Mutating a nanobody against the NrdR ATP-cone domain

The target was the ATP-cone domain of the transcriptional repressor NrdR from Geobacter sulfurreducens.

Target sequence: PLVLKKDGRREPFDRLKLIAGIQKACEKRQVSRETIERLVDRLEARLPELGEKEVPSTTIGEWVMTELHDIDEVAYVRFASVYRSFKDVNE

Starting nanobody, numbered sequentially along the chain: QVQLQESGGGLVQAGGSLRLSCAASGSISSIKVLTWYRQAPGKQREWVATMYDGLPPEYASSVEGRFTLSRDNAKNTVYLQMNSLKPEDTAVYYCNLPHKLRQYWGQGTQVTVSS

Here is the predicted structure of the unmutated complex.
């Protein structure tokens, strides 16, 4: 599905950009790349099930925040900041 | 399922204040992100403010300094305090909550600011 940005633009879901954003939030935390990739795998498996042509970036952001909250509190807060600063978790 | 209920709208004179509430109920343990939008007749929906868990909120430039977000975690409720209201703030105000890859919207609450 397409990701709907705050400014109204639509972009394809970019797995690598999302992983990079999460990795930045997890910098110097004990969260492995594999854990991050599994998190993104779960998201990608769920996106088609929504049946929507477009998914707002805020929806993706909230899901990632929720998953990270269960893993590492510092990474969770840092991801929220990265998400807010880049307008979209896929940038 | 999550349900959102806005309240607190009404008619107020320019310069006045209102406090809107967005109460979330149902299958939700915490609010991570919540956004207020508004829509005036004949116009596109406009972003107003976004609350983030653990970070300072963001505001549209047209309302910054006049509107303030706050929350009551025990009630899963987010508030929008609107001060120094202007006629151009007249709109239906909606809250939006993303949760588990779904978007939830309230029915809206009317705010009318008379000159």
């Amino acid at each position: 599905p397409l990701v709907l940005k705050k400014d109204g633009r639509r972009e394809p879901f970019d797995r690598l950009k999302l992983i990079a954003g999460i990795q930045k939030a997890c910098e110097k935390r004990q969260v492995s790349r594999e854990t991050i990739e599994r998190l993104v795998d779960r998201l990608e498996a769920r996106l088609p099930e929504l049946g929507e042509k477009e998914v707002p970036s805020t929806t993706i952001g909230e899901w990632v925040m929720t998953e990270l909250h269960d893993i590492d509190e510092v990474a969770y807060v840092r991801f929220a900041s990265v998400y807010r600063s880049f307008k979209d978790v896929n940038e | 399922q999550v349900q959102l209920q806005e309240s607190g709208g009404g008619l107020v004179q320019a310069g006045g204040s209102l406090r809107l509430s967005c109460a979330a109920s149902g299958s939700i343990s915490s609010i991570k992100v919540l956004t207020w939008y508004r829509q005036a007749p004949g116009k596109q929906r406009e972003w107003v403010a976004t609350m983030y868990d653990g970070l300072p909120p963001e505001y549209a430039s047209s309302v910054e300094g006049r509107f303030t977000l706050s929350r009551d975690n025990a009630k899963n409720t987010v508030y929008l305090q609107m001060n120094s209201l202007k006629p151009e703030d007249t709109a239906v105000y909606y809250c939006n909550l993303p949760h588990k890859l779904r978007q939830y919207w309230g029915q809206g609450t009317q705010v009318t600011v008379s000159s």

All structures and outcomes were computed rather than measured, with each effect judged by comparing how the predicted interfaces scored.

The first trial combined D53H in the binder's CDR2 loop with P98D in CDR3, and ranked worse than the starting design. Neither version could be placed reliably on the target, so no contact explained the result. The start remained the incumbent, the best design so far and the parent of the next trial.

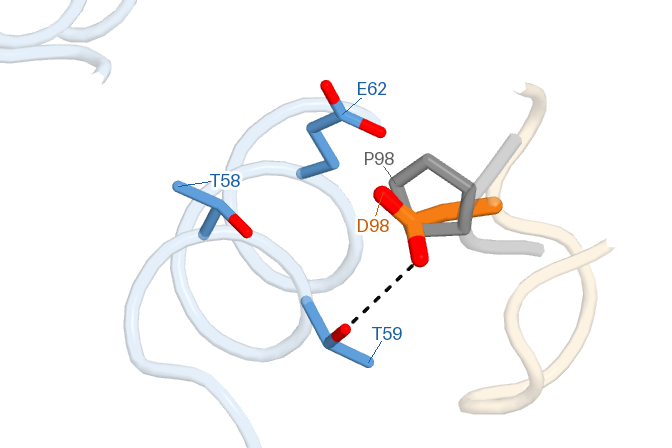
Binder mutation P98D is shown with target T58, T59 and E62, with the old side chain gray, the new one orange and target residues blue. The close-ups each come from a single predicted structure, whose polar contacts are dashed; the description keeps to bonds found in a majority of the models.

With Y52E and Q103F, computed binding went down. The binder lost an aromatic ring in CDR2 and gained one in CDR3, and its position on the target stayed uncertain.

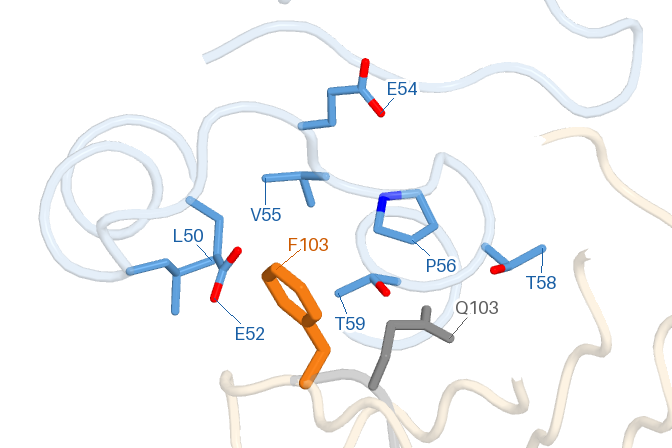
Q103F is shown with target residues including L50, E52, T58 and T59.

L101Q alone was inferior by the score. A polar amide replaced a hydrophobic side chain in CDR3, which may have cost useful nonpolar surface, although there were no dependable contacts to confirm this.

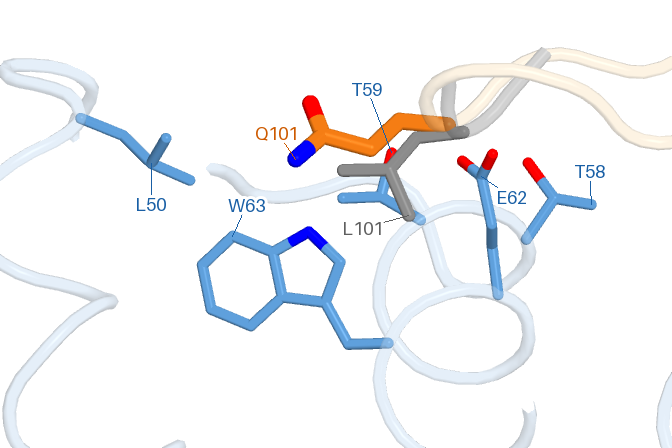
L101Q appears in an overlay with target L50, T59, E62 and W63.

The pair L55Y and P98V ranked worse. It enlarged a CDR2 side chain and removed a proline's backbone constraint from CDR3, without producing a trustworthy binding geometry.

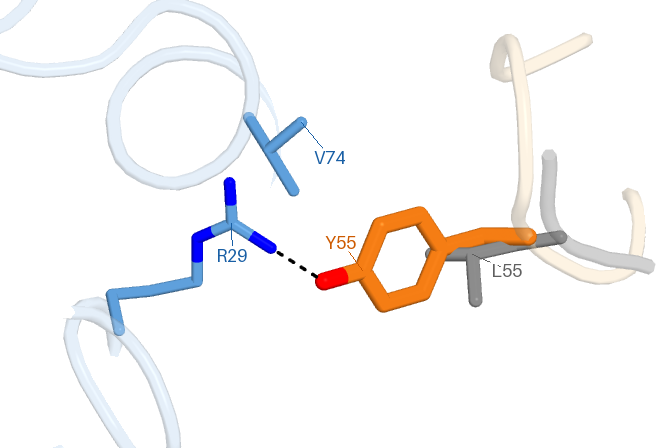
L55Y appears in an overlay with target R29 and V74.

G54S with L101V was predicted to destabilize the complex. Serine allows fewer backbone conformations than glycine, and valine has less reach than leucine, but the model was too uncertain to implicate either.

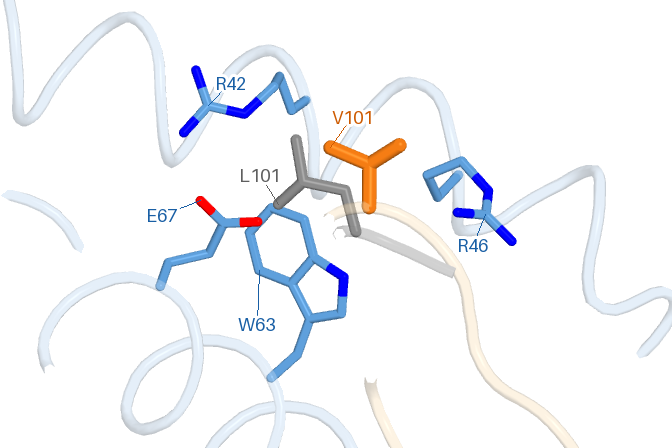
L101V appears in an overlay with target R42, R46, W63 and E67.

L101Y and R102F together lowered computed binding. With adjacent aromatic rings and one less positive charge in CDR3, the binder still had no well-defined placement.

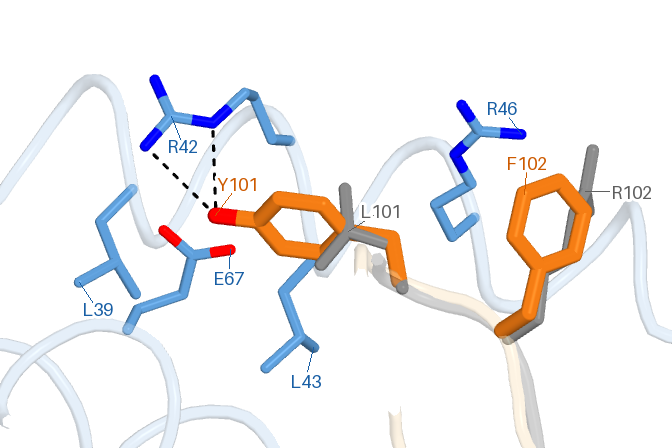
L101Y and R102F appear in an overlay with target L39, R42, L43, R46 and E67.

Y52E, this time with L55R, was inferior to the incumbent. Two largely hydrophobic CDR2 residues became charged, and again no reliable contacts accounted for the loss.

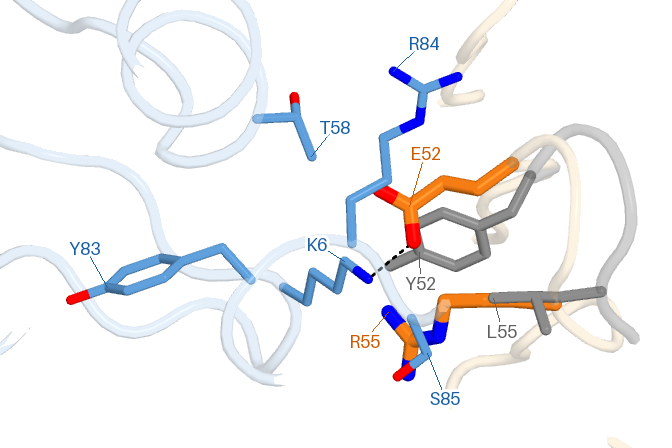
Y52E and L55R appear in an overlay with target K6, Y83, R84 and S85.

L55A ranked better and became the incumbent. The binder now took up a well-defined position, with the methyl group of its A55 against target A80. The shorter side chain may have let CDR2 settle against that helix in this particular arrangement, although the leucine had no dependable contacts for comparison.

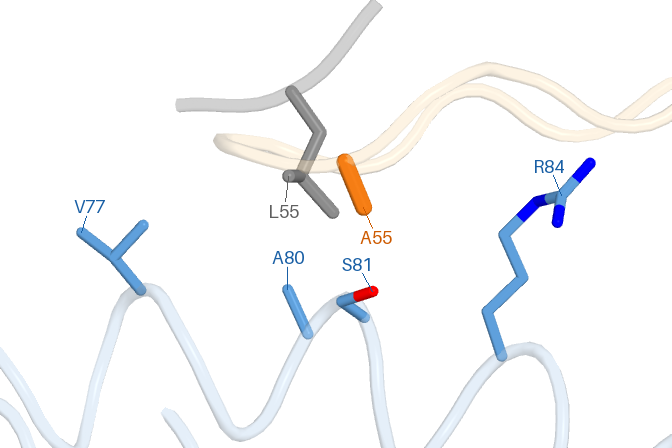
L55A is shown with target V77, A80, S81 and R84.

With P98I and K100R, computed binding fell steeply. Binder P98 had rested on target T58, T59 and E62, and the backbone of binder K100 had hydrogen-bonded to that same glutamate. The variant could no longer be placed with confidence. Losing the proline may have disturbed the loop shape behind these contacts, but the trial did not separate the two mutations.

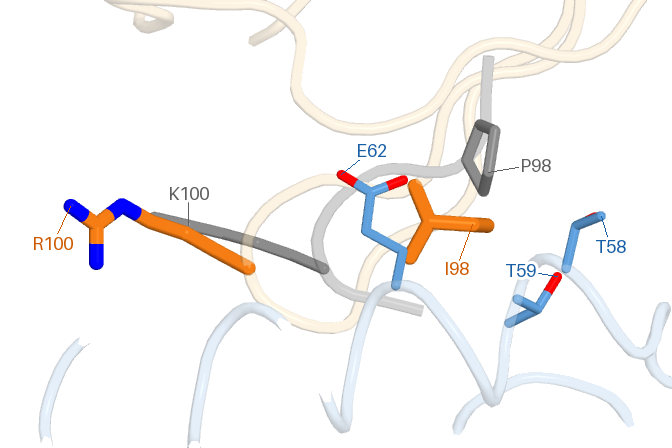
P98I and K100R are shown with target T58, T59 and E62.

V33I, in CDR1, was predicted to stabilize the complex and was carried forward. Valine had touched target T58 and E62; isoleucine kept both and also reached G61 and M65. Its extra carbon probably filled space along the target surface, where methionine offers a good partner for an aliphatic side chain.

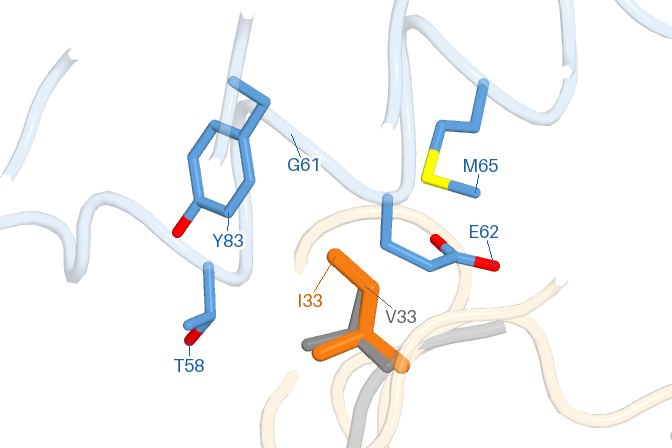
V33I is shown with target T58, G61, E62, M65 and Y83.

I33T with L101I ranked far worse. Binder L101 had lain among target L43, R46, L50, T59 and W63, a largely hydrophobic patch, whereas the variant had no reliable placement. Threonine shortened position 33 and made it more polar, while isoleucine moved the branch at position 101 toward the backbone. Either could have spoiled a close fit.

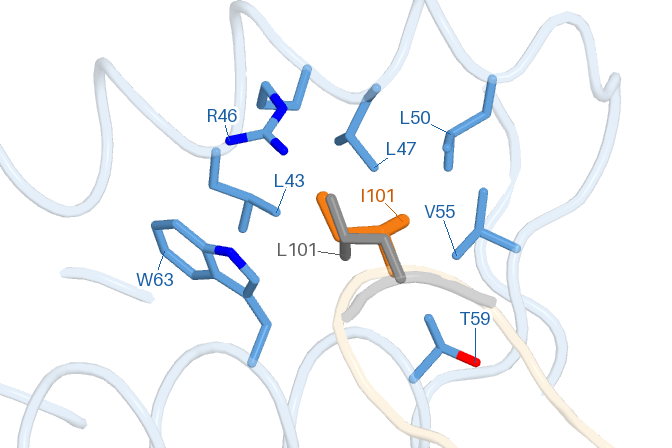
L101I appears in an overlay with target L43, R46, L50, T59 and W63.

Y52R and L101R together were far inferior by the score. Binder Y52 had leaned on target R84, and the patch around binder L101 included target R46. Both mutations thus put positive charge at positions that had faced an arginine. Repulsion and lost hydrophobic packing were plausible causes, but the variant's geometry was too uncertain to show either.

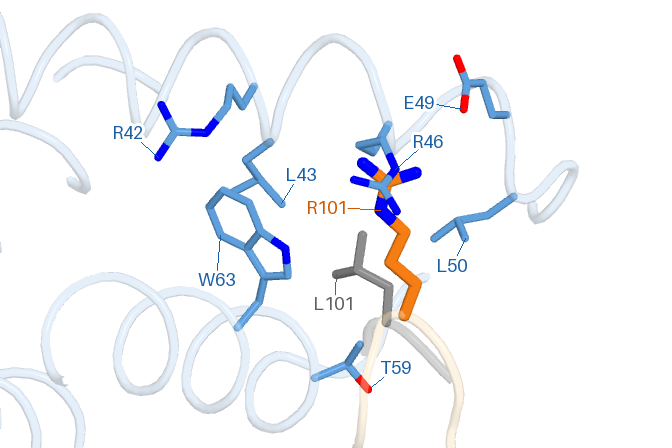
L101R appears in an overlay with target R42, L43, R46, L50 and W63.

With E58D and L101M, computed binding went up, and both entered the incumbent. Binder E58 had formed a salt bridge with target K6 and touched R84, but also lay near the like-charged D88. The shorter aspartate formed its salt bridge with R84 instead. Binder M101 kept target L43, R46 and W63, exchanged L50 and T59 for R42 and E67, and made a backbone hydrogen bond to R46. A flexible, unbranched methionine may suit this mixture of hydrophobic groups and long charged side chains.

The binder also shifted as a whole. Its K32 gave up packing against target M65 and Y76, gaining contact with H69, a salt bridge with D70 and a backbone hydrogen bond to Y76, while its I33 left target T58. Neither mutation could be credited alone.

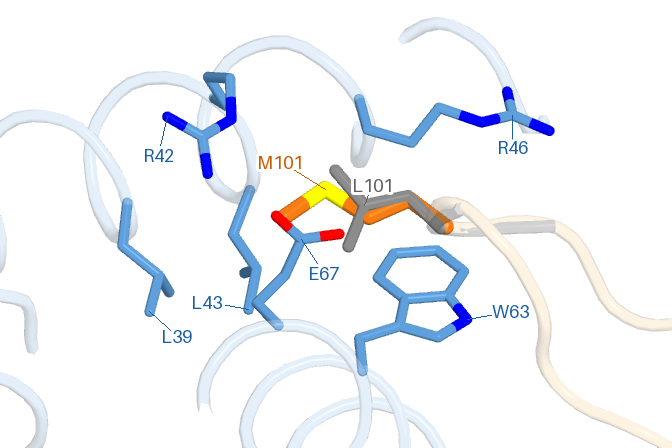
L101M appears in an overlay with target R42, L43, R46, W63 and E67.

Y52S was predicted to destabilize the complex severely. The tyrosine had spread across target M65, A80, Y83 and R84, and with serine the binder lost its defined position. As a single mutation, this gave direct evidence that Y52 mattered, probably because its ring covers a surface that serine cannot span.

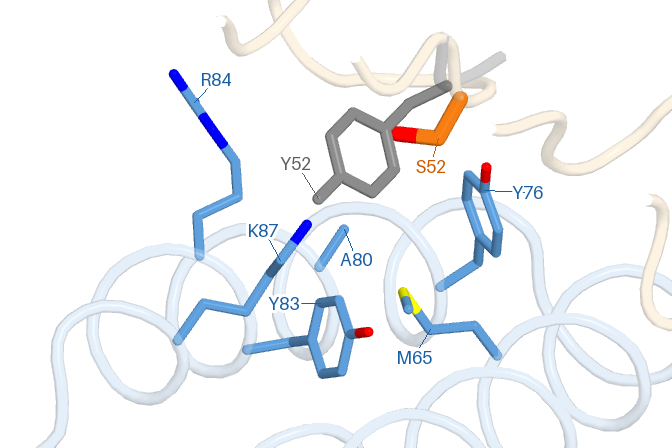
Y52S appears in an overlay with target M65, A80, Y83 and R84.

P98Y ranked far worse than the incumbent. The compact proline had sat against target E62 and T66, a helical turn apart, and no dependable arrangement emerged with tyrosine. The larger residue may not have fitted there, or CDR3 may have needed proline's rigidity.

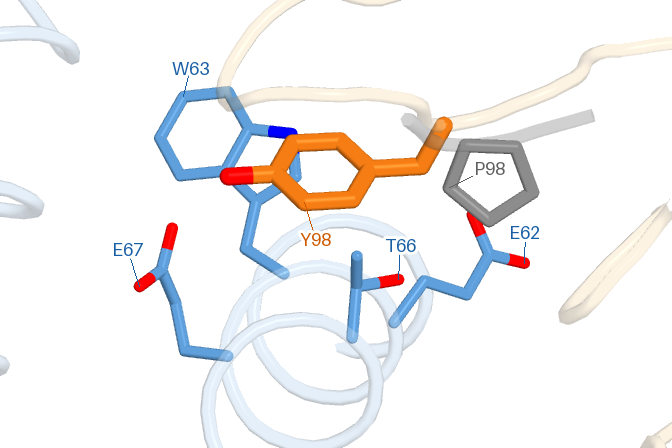
P98Y is shown with target E62, W63, T66 and E67.

A55L with H99Q was superior by the score, and both were kept. By this stage binder A55 only grazed target A80, whereas leucine reached Y76 and V77. Position 99 made no persistent target contact as either residue. Elsewhere, binder I33 gained target T66, binder K32 lost its backbone hydrogen bond to target Y76, and binder W47 and T50 lost their contacts with target K87.

This trial restored the leucine whose removal had helped earlier. The intervening shift may have brought a hydrophobic surface within its reach, so that the preferred size depended on the rest of the interface. An indirect contribution from H99Q could not be excluded.

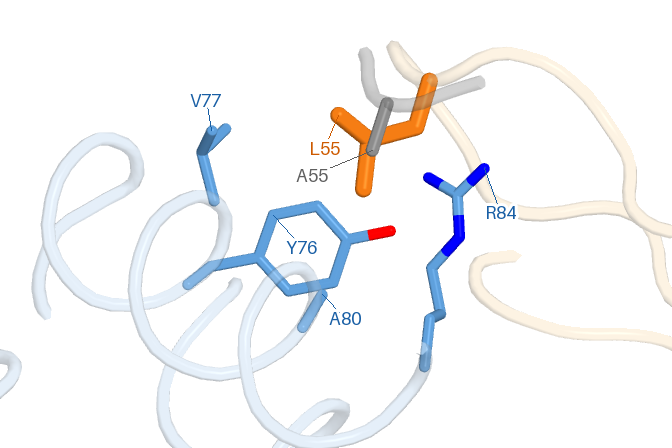
A55L is shown with target Y76, V77, A80 and R84.

L55Y sent computed binding sharply down. Tyrosine kept target V77 and lost Y76, while adding contacts with S81 and R84 and a hydrogen bond to S81. Binder D58 gained packing against target R84, and binder R102 lost its packing against target R46. These changes did not clearly explain so large a fall, though leucine's fit against Y76 and V77 may have been worth more than the added contacts.

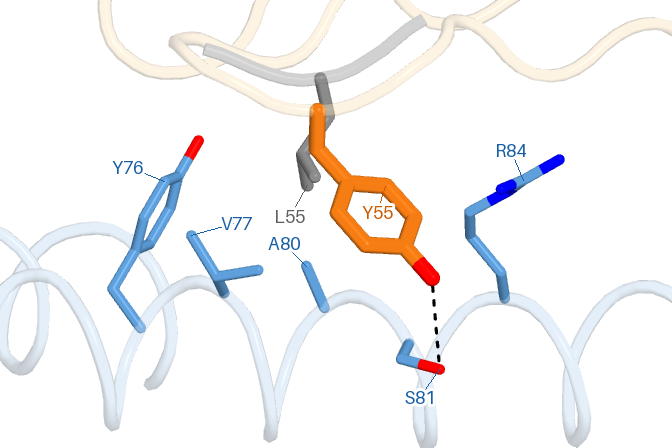
L55Y is shown with target Y76, V77, A80, S81 and R84.

Y52W with D58W was far inferior to the incumbent. Binder Y52 had lain against target M65 and R84, and binder D58 had paired with the charge of R84. The variant could not be positioned reliably. Two bulky indoles may have crowded this region, and tryptophan could not replace the salt bridge, but the share of each mutation was unknown.

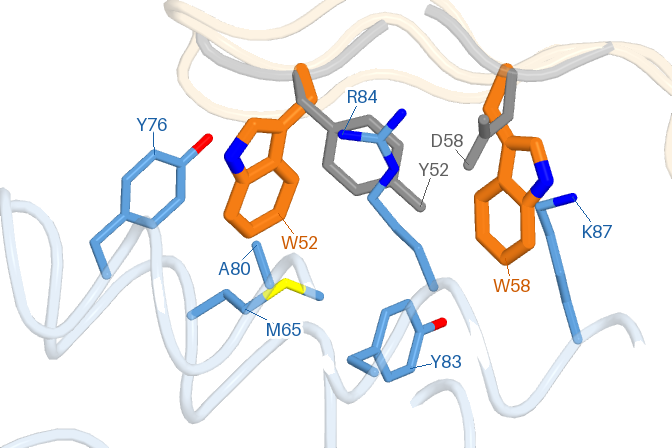
Y52W and D58W appear in an overlay with target M65, Y83, R84 and K87.

P57G left computed binding essentially unchanged, and the incumbent was retained. Proline and glycine each only brushed target R84. In the variant, binder D53 came near the like-charged target E73, and binder R102 no longer rested on target R46, with little net effect. Unlike P98, this proline appeared dispensable.

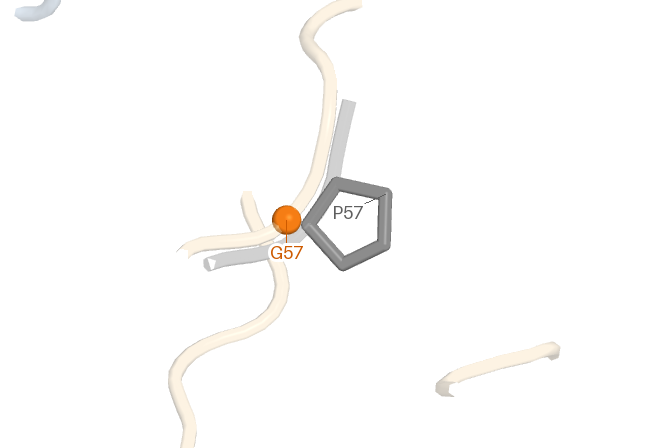
P57G is shown with no target residue close enough to be drawn.

The best design overall was the one produced by A55L and H99Q. It ranked far better than the start and had a confidently predicted interface. Because position 55 had returned to leucine, its net mutations were V33I, E58D, H99Q and L101M.

Final sequence: QVQLQESGGGLVQAGGSLRLSCAASGSISSIKILTWYRQAPGKQREWVATMYDGLPPDYASSVEGRFTLSRDNAKNTVYLQMNSLKPEDTAVYYCNLPQKMRQYWGQGTQVTVSS

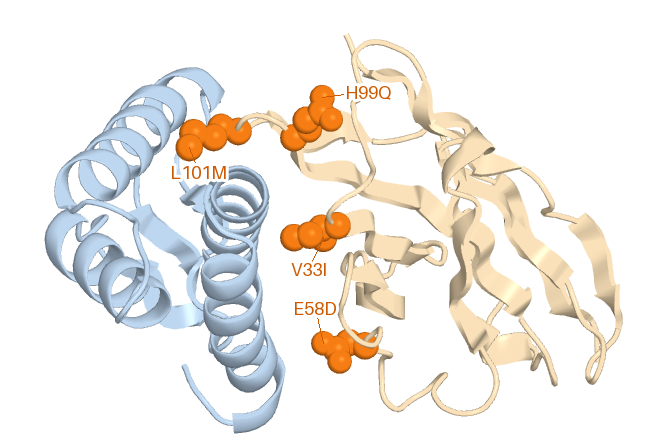
The whole final complex is shown with the target pale blue, the binder pale orange and the side chains that differ from the start as orange spheres.

The predictions favored a binder that laid closely fitted nonpolar groups on the target's helices. These were isoleucine at binder position 33 against target E62, M65 and T66, tyrosine at 52 against target M65 and R84, and proline at 98 against target E62 and T66, each choice supported by a single mutation. The best design also placed methionine at 101 in the patch around target L43 and W63, and leucine at 55 on target Y76 and V77. Both arrived in paired mutations, and alanine had been preferred at 55 in the starting background.

Complementary polar groups surrounded this packing in the model. Binder D58 and K32 formed salt bridges with target R84 and D70, respectively, and binder D53 and Q103 hydrogen-bonded to target H69 and E62, although none of these was tested in isolation. The predictions argued against shrinking position 52 to serine, putting tyrosine at 55 or 98, or putting glutamine at 101. Less directly, paired mutations argued against charge at 52, arginine or β-branched residues at 101, and tryptophans crowded around target R84.